# A nanobody against a PadR family regulator

The surface in question is a pair of strands, their connecting loop and a nearby helix on a PadR family transcriptional regulator from Draconibacterium. Every structure and outcome here comes from computer modelling rather than experiment.

Target sequence: MAKPISKSLMGATSMLMILSILKQKDSYGYEISKILFKESDGRIDWQAGSLYPILKKMEKQGLIKSDWLIEDNSRARRYYTILDKGLEKMDELREDWQLLCTILNKLLVNAGAEPITKE

Starting nanobody: QVQLVETGGGLVQAGGSLRLSCAASGSTSGIVAMGWFRQAPGKEREFVATIGSIGGSTYYADSVKGRFTISRDNGKNMVYLQMHSLKPEDTAIYYCAAARLLRGSPGDVDAYWGQGTQVTVSS

Structure prediction before any mutation:
């Protein structure tokens, strides 16, 4: 069984992961959680109680929007769509993450440890 | 309770156009989506198009993409289906549908249906 990723690290990266999924395709909450579970080989297993508050916050910040659609089977689902502000935020978060990795690698090398990234 | 009333059906020649209207009344504040379904004689009811009541996002069945347009009138609880390039295969009773959010379950909606309007496309 793969070890889950720490809660604090998940909290710091959740927005970037969700924005990345939505840049590829409009999606609904359960589908987002399934994609994350598959892409992480089971290490990310978000439940509805964890995911929907994050989506609500992102929508309030204007990064994404949502709408309800009636599907082929007469079921309605809430779909999320990334907005221009969300694309900008995704780029900002990616750059911040890259800078953080550079800083951490330097600190690790100075301490005589192996860097995070390996070629 | 939500009541849905369709209008605008009729007889049209192949290649022609029609515009269907659906008026929602009653407890409409909880409606999150509206749409159109159709049922041809001897067939199952099939999805045609949907529009979100909050954001206005649309989705269409493949058989009608490019020919049909769903739209809504902000503030009047009206949804429309503009049909162009009609084919005999489009002959059916067209039903308006609405999804109204149920309290206590985030994925559950009540479905409401109109009585339908007949569209007949002659060859």
């Amino acid at each position: 069984m793969a070890k889950p990723i720490s809660k604090s690290l998940m909290g710091a990266t959740s927005m970037l992961m969700i924005l990345s999924i939505l840049k590829q395709k409009d999606s609904y909450g359960y589908e987002i959680s399934k994609i994350l579970f598959k892409e992480s080989d089971g290490r990310i297993d978000w439940q509805a109680g964890s995911l929907y508050p994050i989506l609500k916050k992102m929508e309030k910040q204007g990064l994404i929007k949502s709408d309800w659609l009636i599907e082929d089977n007469s079921r309605a689902r809430r779909y999320y769509t990334i907005l221009d502000k969300g694309l900008e935020k995704m780029d900002e978060l990616r750059e911040d993450w890259q800078l953080l990795c550079t800083i951490l690698n330097k600190l690790l090398v100075n301490a005589g440890a192996e860097p995070i990234t390996k070629e | 309770q939500v009541q849905l009333v369709e209008t605008g059906g009729g007889l049209v020649q192949a290649g022609g156009s029609l515009r269907l209207s659906c008026a929602a009344s009653g407890s409409t504040s909880g409606i999150v989506a509206m749409g159109w379904f159709r049922q041809a004689p001897g067939k199952e009811r099939e999805f045609v198009a949907t529009i979100g009541s909050i954001g206005g996002s649309t989705y269409y069945a493949d058989s009608v993409k490019g020919r049909f347009t769903i739209s809504r009138d902000n503030g009047k609880n009206m949804v429309y289906l503009q049909m162009h390039s009609l084919k005999p295969e489009d002959t059916a009773i067209y039903y308006c549908a609405a999804a109204r959010l149920l309290r206590g379950s985030p994925g559950d909606v009540d479905a409401y249906w109109g009585q339908g309007t007949q569209v007949t496309v002659s060859s």

Numbering is sequential along each chain, not by an antibody scheme. Each variant makes one swap in the current lead, initially the starting nanobody, which the modelling cannot place reliably on the target.

## Threonine 50 to leucine

What does a larger, nonpolar side chain do in CDR2? It is predicted to weaken binding. Neither version settles into a dependable pose, so contacts cannot say why.

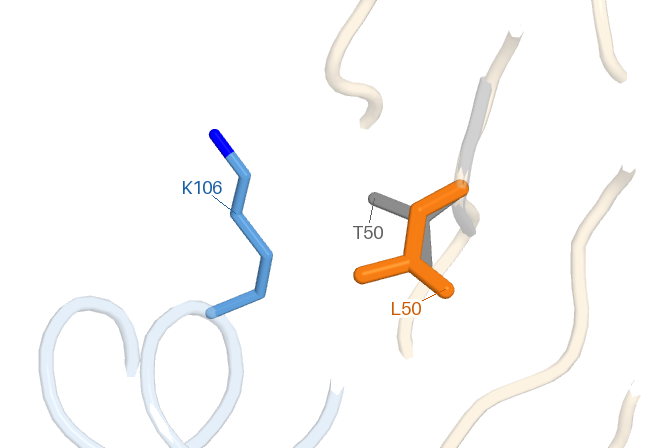
Threonine 50 to leucine near target Lys106, with the old binder laid onto the new pose (old side chain gray, new orange, target blue). Throughout, dashed lines are the polar contacts of just the one model drawn; some don't hold up in repeat predictions, and the text doesn't count them.

## Glycine 35 to leucine

How does CDR1 take a side chain where it had none? The swap is expected to hurt. Placement remains uncertain, leaving the cause unknown.

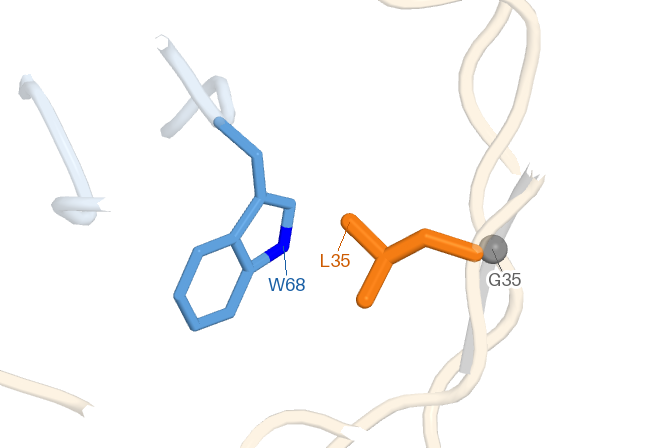
Glycine 35 to leucine near target Trp68, with the old binder laid onto the new pose.

## Leucine 101 to valine

Does shortening this CDR3 side chain matter? The change is predicted to be tolerated, with no gain. Neither design has a reliable interface to inspect, and leucine stays.

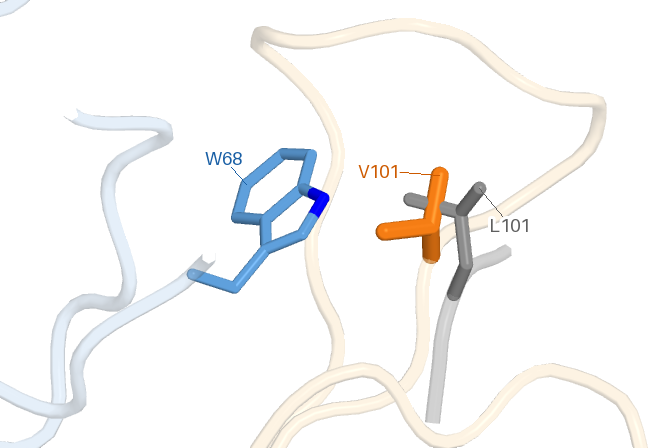
Leucine 101 to valine, with target Trp68.

## Alanine 97 to isoleucine

What follows from adding hydrophobic bulk at the base of CDR3? This variant is predicted to bind far more tightly and becomes the current lead. A definite pose emerges, with Ile97 resting against target Ile70 and Ser74. Its branched hydrocarbon probably fills space that alanine leaves empty.

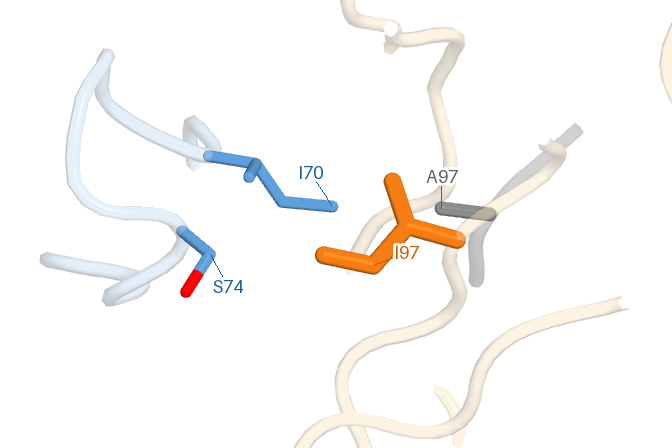
Alanine 97 to isoleucine, with target Ile70 and Ser74.

## Threonine 50 to isoleucine

What if this CDR2 residue keeps its branching but loses its hydroxyl? The swap is predicted to destabilize the complex greatly. Thr50 lies against target Leu69 and Ile70 and hydrogen-bonds to the latter's backbone; with isoleucine, the pose is lost. Neither isoleucine nor the earlier leucine can make that side-chain bond, and both are bulkier, which may explain the two results.

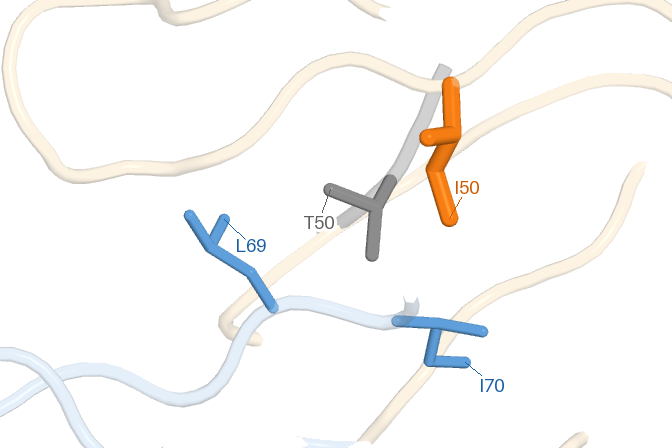
Threonine 50 to isoleucine, with target Leu69 and Ile70.

## Glycine 52 to asparagine

How does a polar amide fare here in CDR2? It is predicted to be highly damaging. Gly52 only grazes target Asp67 and Trp68, yet asparagine leaves no trustworthy pose. Glycine may permit a close approach or a backbone shape that a side chain disrupts.

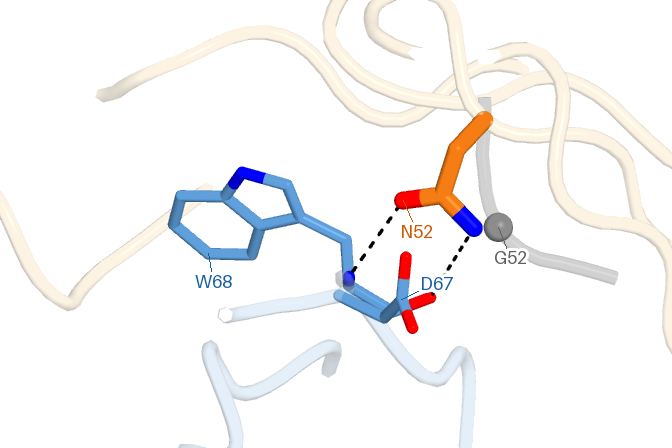
Glycine 52 to asparagine, with target Asp67 and Trp68.

## Isoleucine 97 to tyrosine

What does an aromatic ring do at this CDR3 position? The variant is predicted to bind far more weakly. Isoleucine's fit against target Ile70 and Ser74 gives way to an uncertain placement, suggesting that the ring is too large.

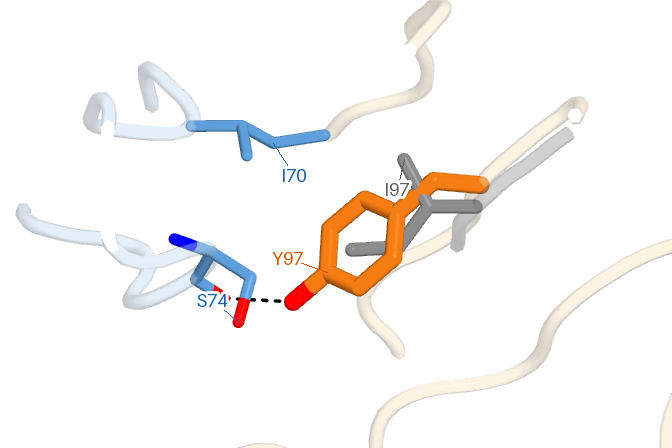
Isoleucine 97 to tyrosine, with target Ile70 and Ser74.

## Valine 32 to phenylalanine

How does a ring compare with valine in CDR1? It is expected to hurt badly. Val32 nestles against target Trp68, whereas phenylalanine yields no settled pose. Aromatic rings can stack, but this one probably lacks room.

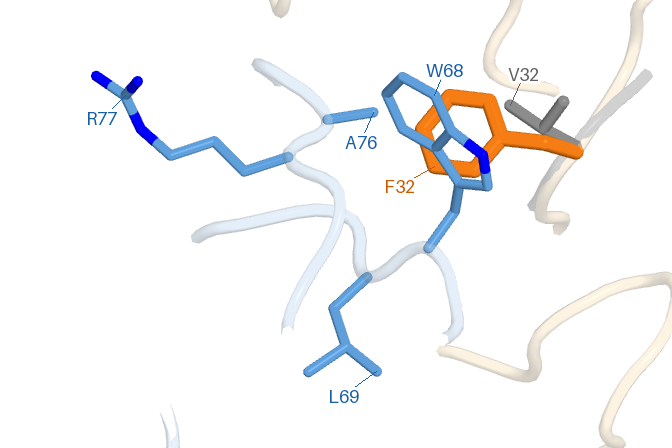
Valine 32 to phenylalanine, laid onto the earlier pose, with target Trp68, Leu69, Ala76 and Arg77.

## Isoleucine 97 to lysine

What about a long, charged side chain here? Lysine is predicted to weaken binding. It still meets target Ile70 and now hydrogen-bonds to target Ser74. Binder Ala33 gains contact with target Leu69, but binder Trp113 leaves Ser74. The new bond apparently does not repay placing a charge where isoleucine fits.

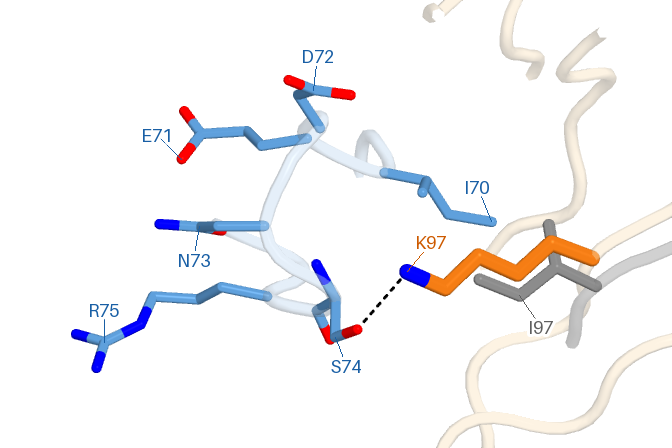
Isoleucine 97 to lysine, with target Ile70 through Arg75.

## Glycine 52 to aspartate

How does an acid fare at this CDR2 position? It is predicted to destabilize the complex severely. Glycine's light contact with target Asp67 and Trp68 again gives way to an unreliable pose. Repulsion from Asp67 could contribute, but neutral asparagine fares badly too, so crowding or backbone strain is the likelier shared cause.

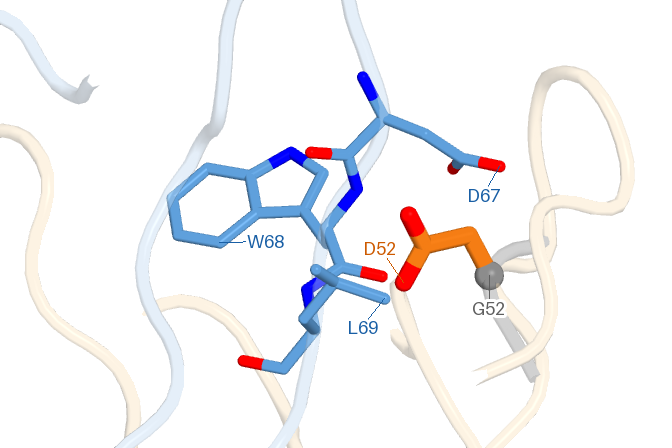
Glycine 52 to aspartate, laid onto the earlier pose, with target Asp67, Trp68 and Leu69.

## Glycine 107 to aspartate

What does the same swap do in CDR3? It is predicted to be advantageous and gives the new current lead. Gly107 merely brushes target Trp68, while Asp107 lies against Tyr52 on the target's helix and hydrogen-bonds to it, as suits a carboxylate beside a hydroxyl. Binder Pro106 also reaches that tyrosine, and binder Ile54 gains contact with target Asp67.

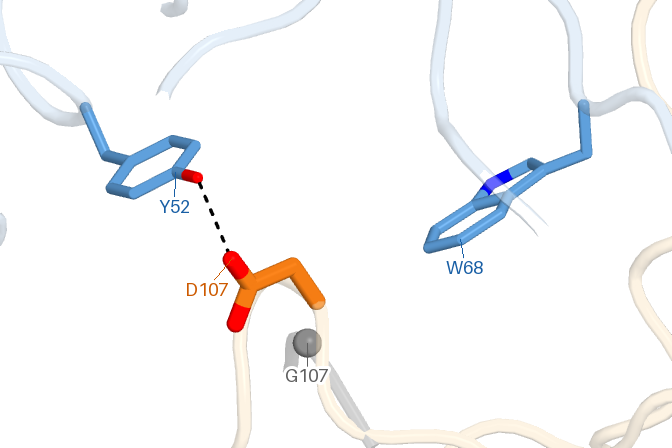
Glycine 107 to aspartate, with target Tyr52 and Trp68.

## Isoleucine 97 to threonine

How does a smaller, polar branch compare in CDR3? The variant is predicted to bind more weakly. Thr97 scarcely reaches target Ile70 and no longer meets Ser74, and binder Ala99 also loses Ile70. Branching alone seems insufficient without hydrophobic bulk.

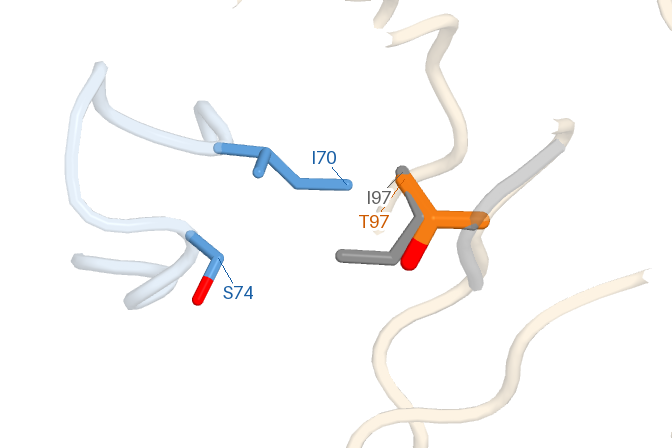
Isoleucine 97 to threonine, with target Ile70 and Ser74.

## Isoleucine 51 to proline

What does a constrained backbone do in CDR2? Proline is predicted to be very damaging. Ile51 only skims target Trp68, and Pro51 makes no lasting contact. Next door, binder Thr50 loses its packing against target Leu69 and Ile70 and its hydrogen bond, although binder Ser53 gains a bond to target Asp67. Proline probably distorts the segment that positions Thr50.

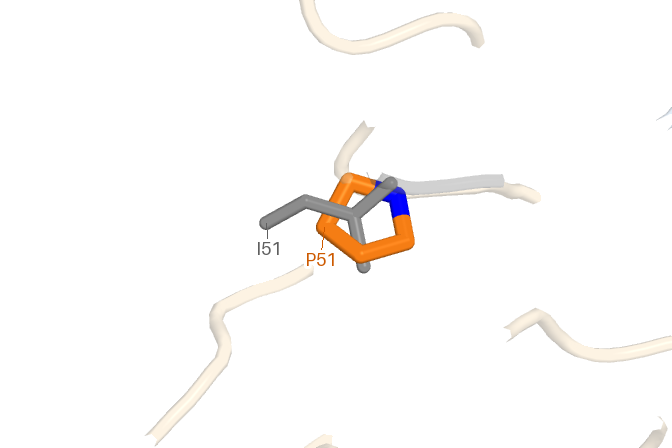
Isoleucine 51 to proline, with no target residue close enough to draw.

## Isoleucine 97 to alanine

What happens when the starting residue returns, with binder Asp107 now present? The reversal is expected to hurt. Ala97 hardly meets target Ile70 and misses Ser74, while binder Phe37 loses target Asp72 and binder Ala99 loses Ile70. A pose survives this time, perhaps helped by Asp107, but isoleucine appears to seat its neighbours as well as itself.

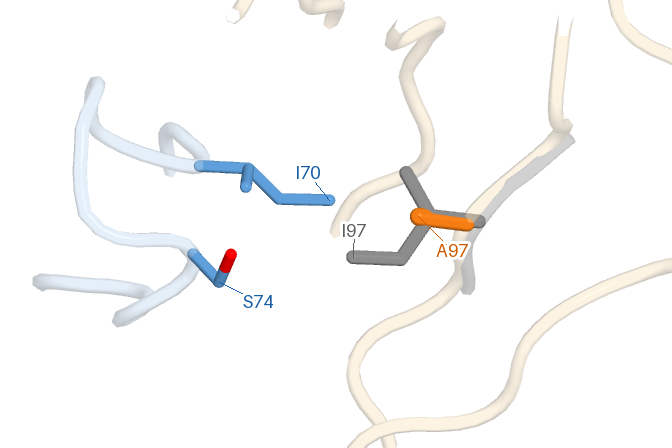
Isoleucine 97 to alanine, with target Ile70 and Ser74.

## Glycine 55 to arginine

What does a long, positive side chain do in CDR2? It is predicted to strengthen binding, and this variant becomes the current lead. Arg55 keeps glycine's backbone hydrogen bond to target Asp67. It adds a salt bridge with target Glu59, packing against target Lys65 and a hydrogen bond to the backbone of target Ser66. Binder Ile54 also reaches target Arg78. Arginine's length and several hydrogen-bond donors seem well matched to this polar patch.

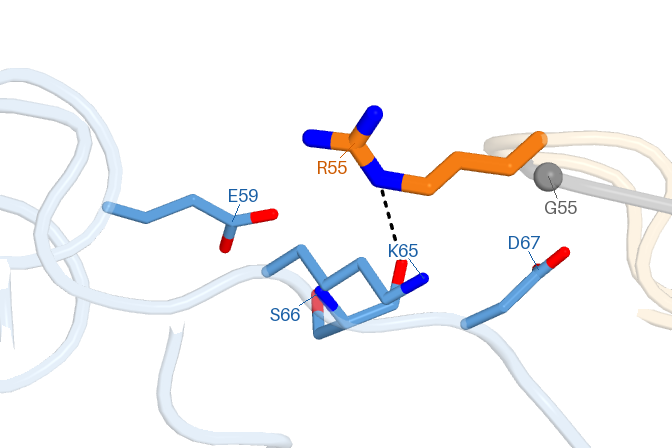
Glycine 55 to arginine, with target Glu59, Lys65, Ser66 and Asp67.

## Tyrosine 59 to phenylalanine

Does this CDR2 hydroxyl matter? Removing it is predicted to leave binding about the same. Binder Tyr59 leans on target Leu69, and phenylalanine touches it more lightly, so the hydroxyl seems to contribute little. Tyrosine stays.

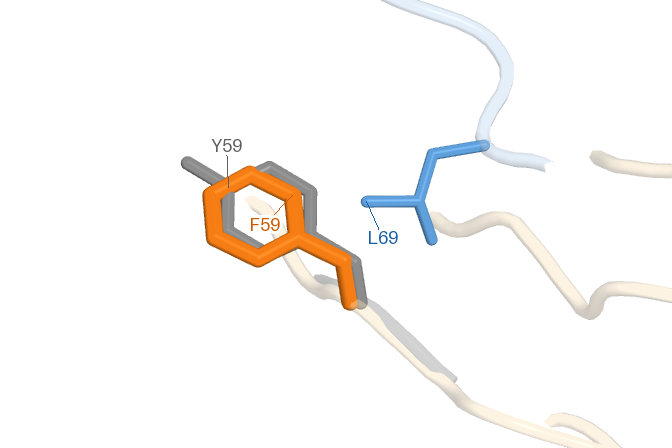
Tyrosine 59 to phenylalanine, with target Leu69.

## Glycine 56 to alanine

How does an added methyl group affect this part of CDR2? It is predicted to be tolerated without benefit. Both residues hydrogen-bond to target Asp67 through their backbone, which needs no side chain. Glycine stays.

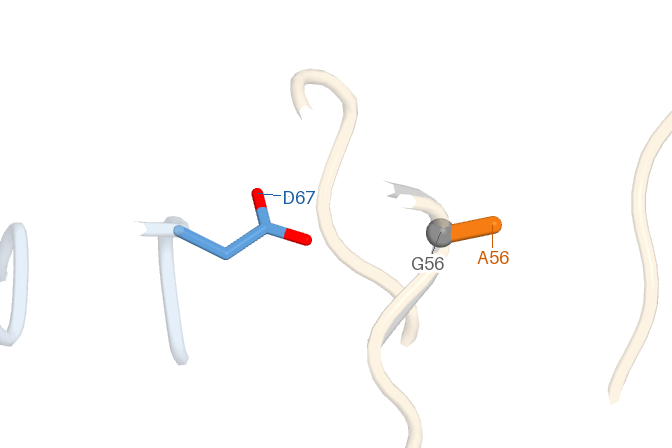
Glycine 56 to alanine, with target Asp67.

## The resulting design

The best design carries alanine 97 to isoleucine, glycine 107 to aspartate and glycine 55 to arginine. It is predicted to bind far more tightly than the starting nanobody, though confidence in its modelled interface is only moderate.

Final sequence: QVQLVETGGGLVQAGGSLRLSCAASGSTSGIVAMGWFRQAPGKEREFVATIGSIRGSTYYADSVKGRFTISRDNGKNMVYLQMHSLKPEDTAIYYCIAARLLRGSPDDVDAYWGQGTQVTVSS

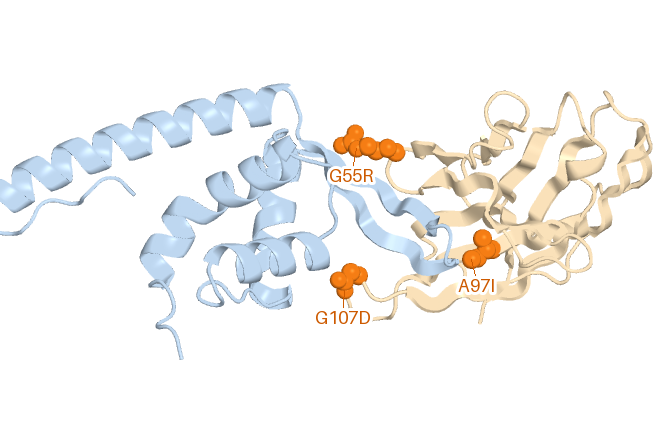
The final complex, with the target pale blue, the binder pale orange and side chains that differ from the start as orange spheres.

## What this target wants

The predictions favor a close fit along the target strand from Asp67 to Ile70. Binder residues 53 to 57 hydrogen-bond to Asp67 through their backbone, while binder Val32, Ala33, Ile54, Leu101 and Val109 cover Trp68. Against target Ile70, the predictions favor a medium-sized hydrophobic side chain at binder position 97, where isoleucine beats smaller, aromatic and charged alternatives, and a small hydrogen-bonding threonine at binder position 50.

Around that centre, they favor arginine at binder position 55 to reach target Glu59, and aspartate at binder position 107 to meet target Tyr52. Binder positions 56 and 59 accept the conservative swaps tried. The predictions argue against replacing binder Gly52 with asparagine or aspartate, and against phenylalanine at binder position 32, proline at 51, larger hydrophobic residues at 50 and, on less certain structural grounds, leucine at 35.